# Fitting a minibinder to a strand edge and a helix

The target was a phosphoribulokinase/uridine kinase domain-containing protein from Actinomycetota. Its binding site combined the N-terminal helix, a strand near the C terminus and the neighbouring loops.

Target sequence: MNLTEALTDLFSSPGPHVLAIDGPAGGGKSTLAKDLFLYFSTTREVNLLGLDDIYEGWDNALGYQLTKDLERIVQAHLGQNALSIDIYNWITSSFSEVREIKPKEILIVEGVGSAQEIIRVHKAITIWMDIDPQLGMERVLDRDGHHIAEQMKAWQVLQSQHFAQSGARENADFVITAG

Starting minibinder, 94 residues: SLTVQPPEDEDSEGVLHLREGGGDDGGDDDDAREQRLILYWLRFMKRKGRLAKALIKMVRRAIREIDELRARGKDTPELRAVRAELLALLAELQ

Structure prediction before any mutation:
């Protein structure tokens, strides 16, 4: 059994479905989410949401606003309603765009904080990308530039505090070890 | 491809652990262990309340995988034991 076979069987139930991909920064969440989006979009209707689009900047990314937005997004998906969300612009450090999300059969959410309890109670399928935090940070800096190193140090503290309380790893359906 | 691997710690029961490039050329004991990890994971999914229809499909897939291994000459008492437990789980779901 491989991951795509298992997900295909789980998605054979009546929808709508939620898939959450969580884990430390640099663990490959976005890559896996894009790969699964492309794979399932050949035969299914799939939305993909990266939490980088909705975090309220570096300092408040993992606070009440994220949890509130995730609950609103999941409820709209489960109710099969369209939703307008504010999109964070990391260049301007502000919410500068509104995006309408039309309901589809499968919602894939990826990012730190995506597999919180308010997501899991709705029978979301959850994946934990398990990476050494030091390796994860190196991957992010190599990808995005070393000029964000101080922000990433602060982020590692925030994500560690979040993971200590979220239960995302302990309650995951799948744990994937990144090399 | 992401393939089933044993958990790295003892308190990961019921979670399916996957690794990239995991070896699939293990011996007969490795095949039986992999199928037993899948069996335990399917039981955990049932306890979580996943829909019986989806679980039935997955249990039947696991049984077919064992039957394919047995047809290729990897018919062991351990695989037969896991197969019997999968059949019992299938009956519980129906």
């Amino acid at each position: 059994m491989n991951l795509t076979e298992a997900l295909t069987d789980l998605f054979s139930s009546p929808g709508p479905h939620v898939l959450a991909i969580d884990g430390p920064a640099g663990g490959g969440k976005s890559t896996l989410a894009k790969d699964l989006f492309l794979y399932f979009s050949t035969t299914r209707e799939v939305n993909l949401l990266g939490l980088d689009d909705i975090y309220e900047g570096w300092d408040n990314a993992l606070g009440y606003q994220l949890t509130k937005d995730l609950e609103r997004i999941v409820q709209a998906h489960l109710g099969q309603n369209a939703l307008s969300i504010d999109i964070y612009n990391w260049i301007t450090s502000s919410f500068s765009e509104v995006r309408e999300i039309k309901p589809k059969e499968i919602l894939i959410v990826e990012g730190v904080g995506s597999a919180q309890e308010i997501i899991r109670v709705h029978k979301a399928i959850t994946i934990w990308m398990d990476i050494d935090p030091q390796l994860g940070m190196e991957r992010v800096l190599d990808r995005d530039g070393h000029h964000i190193a101080e922000q990433m140090k602060a982020w590692q503290v925030l994500q560690s505090q979040h993971f200590a309380q979220s239960g995302a790893r302990e309650n995951a359906d799948f744990v994937i070890t990144a090399g | 491809s992401l393939t089933v691997q044993p958990p790295e710690d003892e308190d990961s029961e019921g979670v399916l652990h996957l690794r990239e490039g995991g070896g699939d050329d293990g011996g007969d004991d490795d095949d039986a262990r992999e199928q037993r990890l899948i069996l335990y994971w399917l039981r955990f999914m049932k306890r979580k309340g996943r829909l019986a229809k989806a679980l039935i499909k997955m249990v039947r897939r696991a049984i077919r995988e064992i039957d394919e291994l047995r047809a290729r000459g990897k018919d062991t008492p351990e695989l037969r034991a896991v197969r019997a437990e999968l059949l019992a789980l299938l009956a519980e779901l129906q």

The binder paired its second strand with the target's strand and set two helices against the adjoining surface. All structures and binding effects here were computed, not measured. Each variant was made from, and compared with, the best design so far, called the reference. Mutations always refer to the binder.

## The strand edge and its flanking contacts

Predicted binding improved with V15I. In the loop just before the binder's pairing strand, valine had touched only the target's V175. Isoleucine, one carbon larger, also reached the target's A172 and F174, probably filling the space better. The binder's E20 gained a backbone hydrogen bond to target T177, while its L18 lost contact with target F174. This variant became the reference.

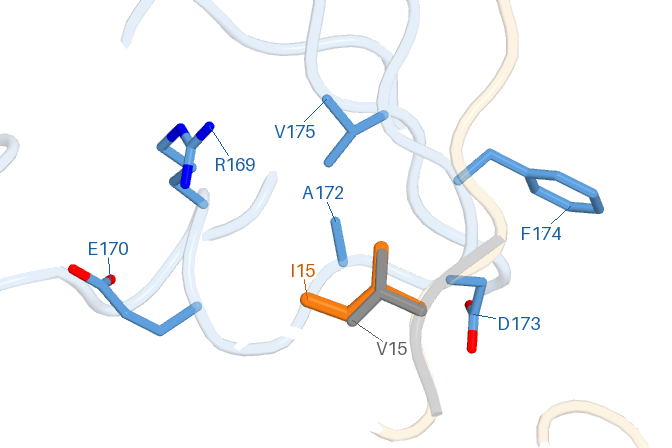
V15I beside target A172, F174 and V175, with the old side chain in gray, the new one in orange and target residues in blue. Only one of the repeated predictions is pictured each time, with dashes for its possible hydrogen bonds; the discussion ignores those that don't recur across predictions.

The computed verdict on L16E+R19Y+L51S was greatly reduced binding. The binder's L16 had made backbone hydrogen bonds with target D173 and V175 and rested against F174. Further along that strand, R19 had touched target G179, while L51, between the binder's helices, had met target S13. The variant had no reliable bound arrangement. Placing a charge against phenylalanine was a plausible cost, though not separable from the other changes.

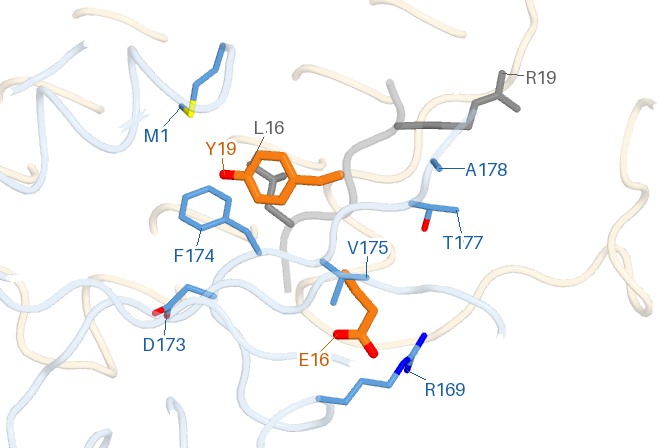
L16E+R19Y overlaid on the reference pose, near target F174, V175 and T177.

I15W was flagged for a large predicted loss of affinity. Isoleucine had fitted against the target's A172, F174 and V175, whereas the tryptophan variant could not be placed with confidence. The spot seemed to have room for a little more than valine, but not for a rigid double ring.

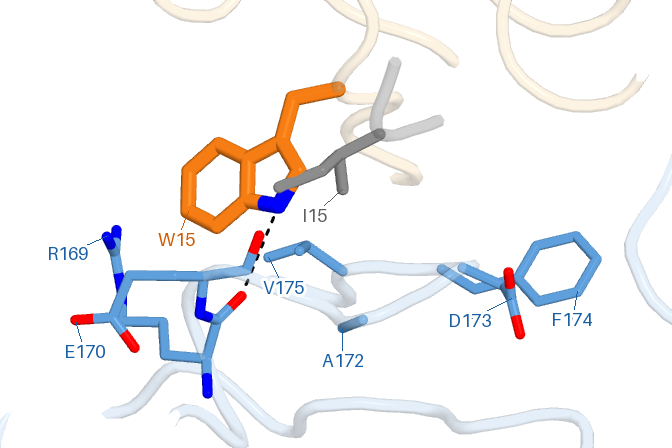
I15W next to target A172, F174 and V175.

E20R+R50P+E65R sharply lowered modelled binding. The binder's E20 had paired with the backbone of target T177, and its second-helix E65 had hydrogen-bonded to that of target M1. Its loop residue R50 had bonded to the backbone of target K123 and A124 and formed a salt bridge with D173. Proline cannot supply those side-chain interactions, but with three mutations and no dependable pose, the cause stayed open.

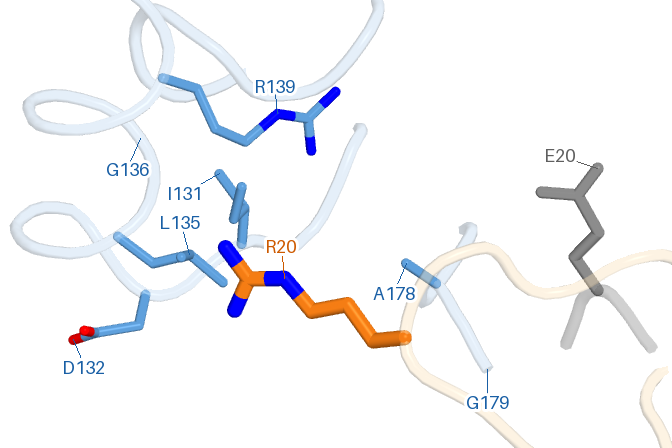
E20R superimposed on the reference pose, with target R139, A178 and G179.

The affinity of L16V+R19K+E20G was estimated to be far below that of the reference. All three positions lay in the pairing strand, with contacts running from the target's D173 to G179, and no convincing complex emerged. Valine may have offered too little reach, or flexible glycine may have loosened the strand.

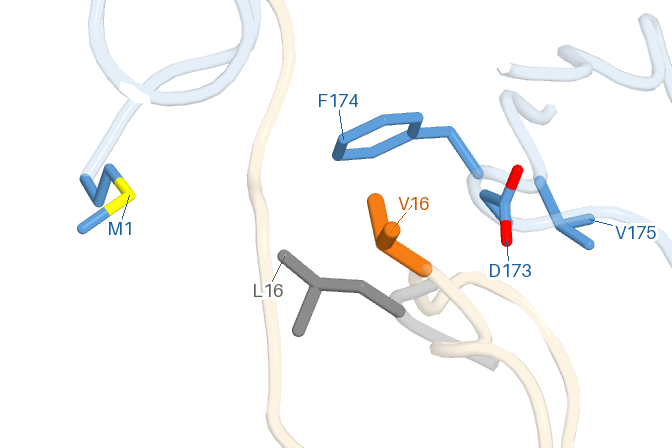
L16V beside target D173, F174 and V175.

## The target's N-terminal helix

With R61F, the binder was expected to bind much less readily. This arginine on its second helix had formed a salt bridge with the target's D9. Phenylalanine has no charge to offer an acidic surface, which may explain why the variant found no clear placement.

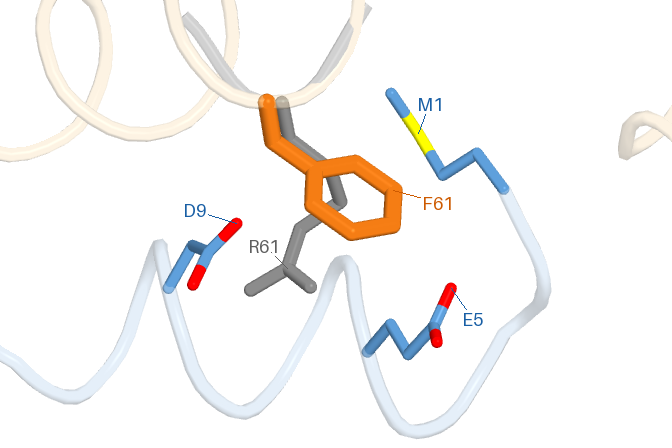
R61F laid onto the reference pose, near target M1, E5 and D9.

Modelled binding was severely impaired by E65L. Glutamate had sat close to the like-charged E5 of the target, but had also hydrogen-bonded to the backbone of target M1. Leucine can do neither, and the pose became uncertain. The hydrogen bond may have been worth more than relief from the repulsion.

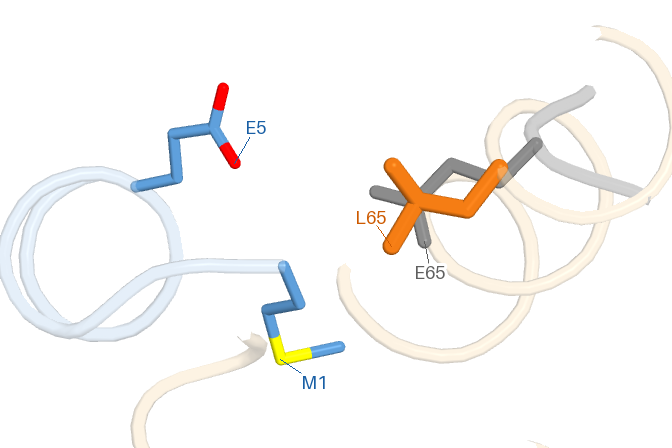
E65L overlaid on the reference pose, beside target M1 and E5.

## Around the target's C-terminal loop and strand

For G14E, the predicted verdict was much weaker binding. This binder loop glycine had made no steady contact with the target, so lost contacts did not explain the absence of a reliable complex. Perhaps the loop needed backbone angles that glycine adopts more easily.

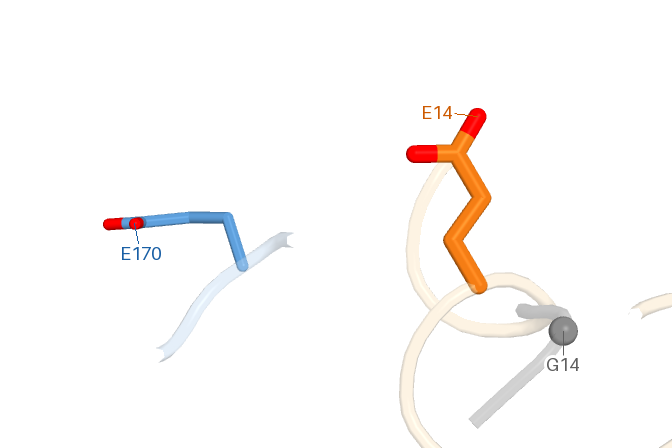
G14E with target E170.

F44Y was flagged for a large predicted gain in affinity. On the binder's first helix, phenylalanine had lacked any lasting target contact. Tyrosine hydrogen-bonded to the backbone of the target's N171 and A172, suggesting that one added hydroxyl tied the helix to this loop. The binder's W41 also gained contacts with target A6 and L10, and its R61 with target M1. F44Y joined V15I in the reference.

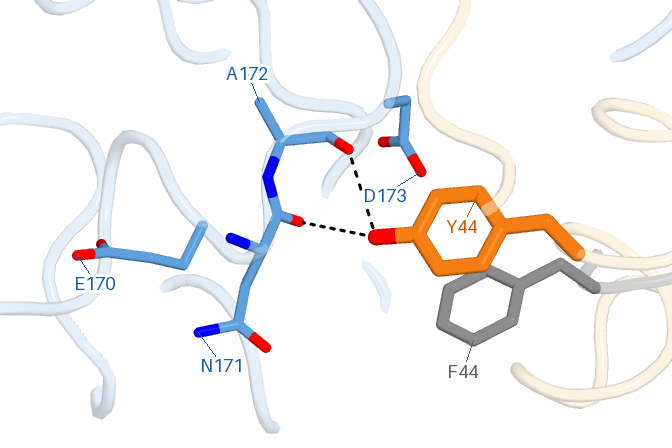
F44Y beside target N171, A172 and D173.

L2Y kept computed binding about steady. In the binder's first strand, leucine had nestled against the target's L3 and I176. Tyrosine retained both and added target L32, while the binder's L18 gained a hydrogen bond to target T177 and its M45 touched target L10. The extra contacts brought no clear benefit, and L2Y was not kept.

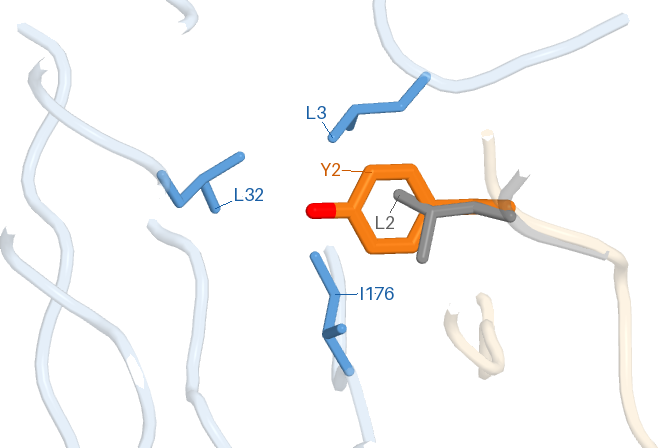
L2Y among target L3, L32 and I176.

The L16F variant's estimated affinity fell far short of the reference's. Leucine's backbone bonds to target D173 and V175 and its packing against F174 gave way to a glancing touch on V175. Despite some new packing elsewhere, the binder's I15 lost target A172 and F174, and its R19 lost target G179. The bulkier ring apparently disturbed the strand pairing itself.

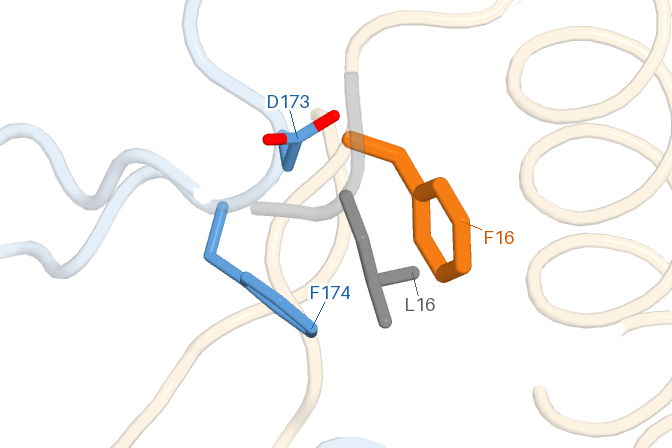
L16F next to target D173 and F174.

## Across the helix and strand faces

Carrying K57Y, the binder was predicted to engage the target far less readily. Lysine had reached from the second helix to hydrogen-bond with the target's S12, and the tyrosine variant had no trustworthy pose. A stiff, neutral ring may have suited this polar spot less than a flexible, positive chain.

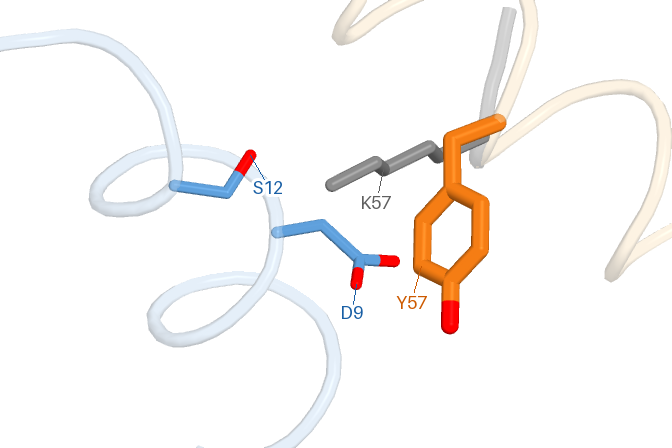
K57Y laid onto the reference pose, near target D9 and S12.

Predicted binding suffered badly under L18W+E20M+E65W. The binder's L18 had packed against target L3 and I176 and paired with V175 and T177. Its E20 had continued that pairing to target G179, and its E65 had held target M1. No reliable complex remained. Crowding by either tryptophan was plausible, as was the loss of glutamate's hydrogen bond at position 65.

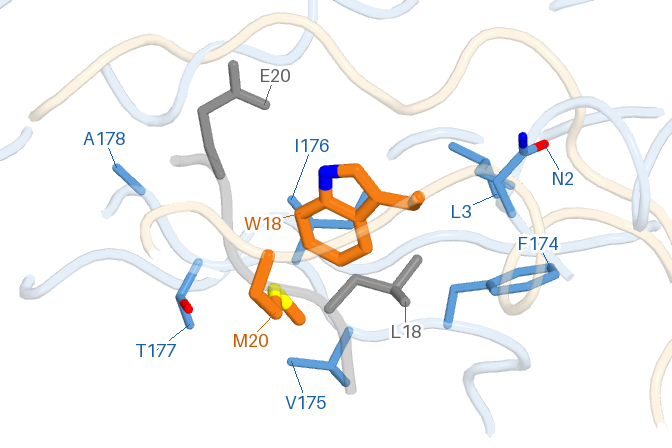
L18W+E20M superimposed on the reference pose, with target L3, I176 and T177.

The modelled verdict on L18I+M45K+R61K was a steep drop in binding. Besides L18's strand contacts, the reference had first-helix M45 against target D173, and R61 in salt bridges with target E5 and D9. The variant's placement was unresolved. Isoleucine branches earlier than leucine, lysine is shorter than arginine, and M45K adds a charge, so any of them could have contributed.

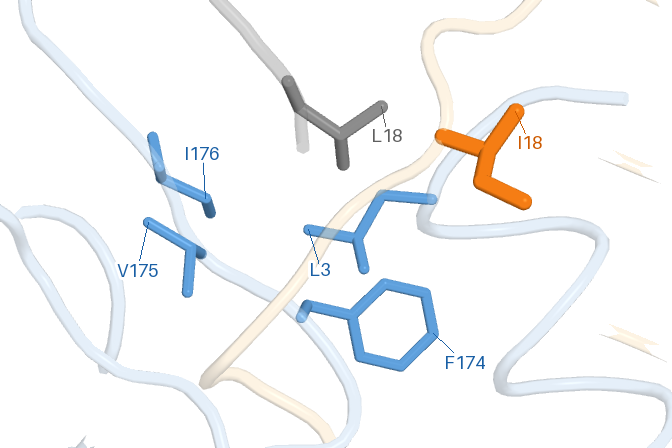
L18I overlaid on the reference pose, near target L3, F174 and I176.

I15H+R61Q+E65Y drew a flag for a large computed affinity loss. The binder's I15 had lain against target E170, A172, F174 and V175, while its R61 and E65 had gripped the target's N-terminal end. The mutations made a hydrophobic contact more polar and removed two charges. With no credible pose, their shares of the loss were unclear.

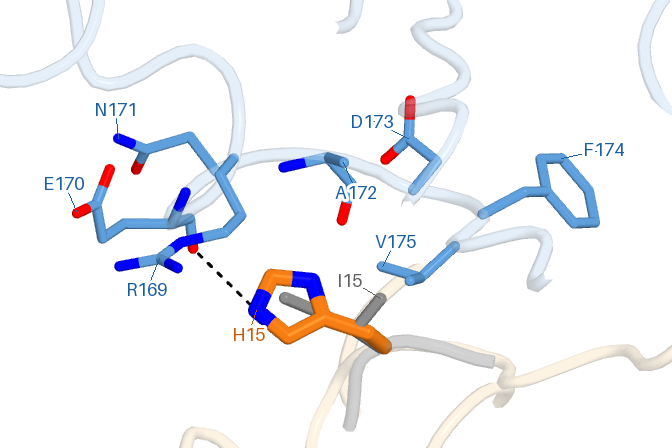
I15H beside target E170, A172, F174 and V175.

L51P+K53D+K57R raised predicted binding. Proline kept leucine's contact with the target's S13. On the second helix, D53 hydrogen-bonded to that serine, where lysine had made no steady contact, and R57 traded lysine's hydrogen bond to target S12 for packing against D9 and S12. The binder's M45 and A54 gained target L10, and its M58 gained target A6, although its strand let go of target G179 and its W41 of target L10. The second helix may have seated more snugly, but no single mutation could be credited. All three entered the reference.

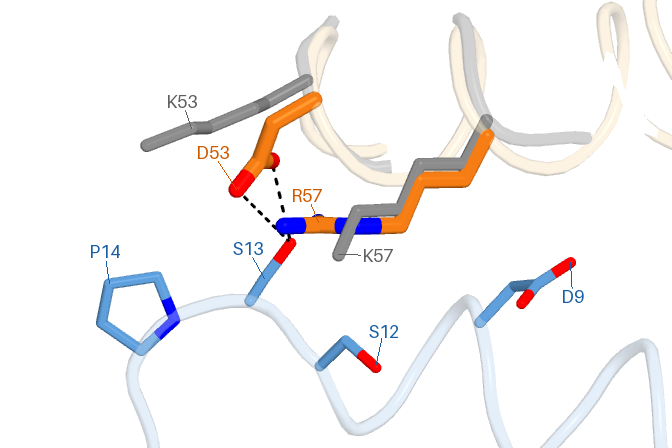
K53D+K57R near target D9, S12 and S13.

Affinity for W41D+L42I+R57L was estimated to be much lower than for the reference. On the binder's first helix, W41 had contacted target M1, A6 and F174 and hydrogen-bonded to the backbone of D173, while L42 had only grazed target M1. The binder's R57 had lain along target D9 and S12. The variant had no well-defined pose. Losing a tryptophan that spanned both halves of the site was a likely cause, though it was not tested alone.

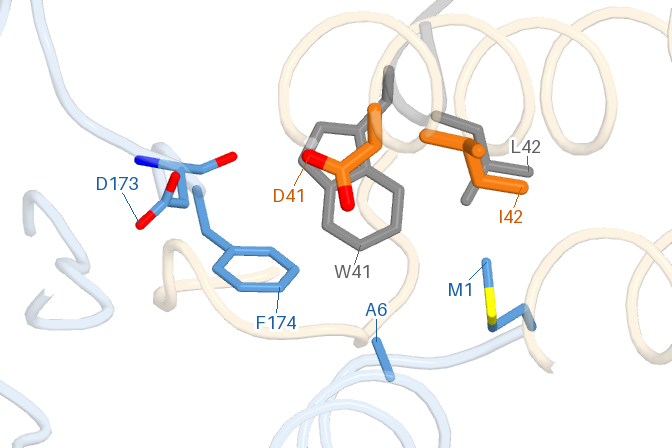
W41D+L42I laid onto the reference pose, with target M1, A6, D173 and F174.

## The whole interface

The best design was V15I+F44Y+L51P+K53D+K57R. It was predicted to bind far better than the start, with a confidently modelled interface.

Final sequence: SLTVQPPEDEDSEGILHLREGGGDDGGDDDDAREQRLILYWLRYMKRKGRPADALIRMVRRAIREIDELRARGKDTPELRAVRAELLALLAELQ

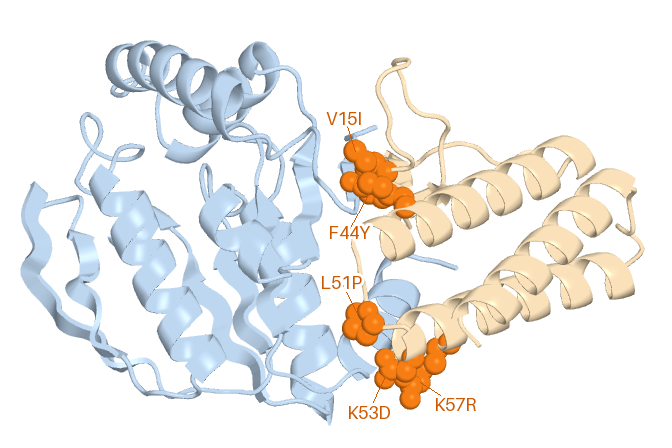
The final complex, with the target in pale blue, the binder in pale orange and side chains that differ from the start as orange spheres.

## What this target wants from a binder

The predictions favored a binder strand paired with the target's backbone from D173 to T177, supported by medium-sized aliphatic side chains: isoleucine at binder position 15 and leucines at 16 and 18. On the first helix, they favored a tyrosine at 44 to hydrogen-bond with the target's loop. The best design also kept W41 between the target's helix and strand, and K48 and R50 in salt bridges with target D173.

Facing the target's helix, the favored binder combined hydrophobic packing from M45 and M58 with charged partners: R61 for target E5 and D9, and E65 for the backbone of target M1. The binder's P51, D53 and R57 were favored as a set.

The predictions argued against large aromatics at binder positions 15 and 16, glutamate at 14, tyrosine at 57, phenylalanine at 61 and leucine at 65. Position 2 accepted leucine or tyrosine, but close to the pairing strand, a snug fit appeared to matter more than added bulk.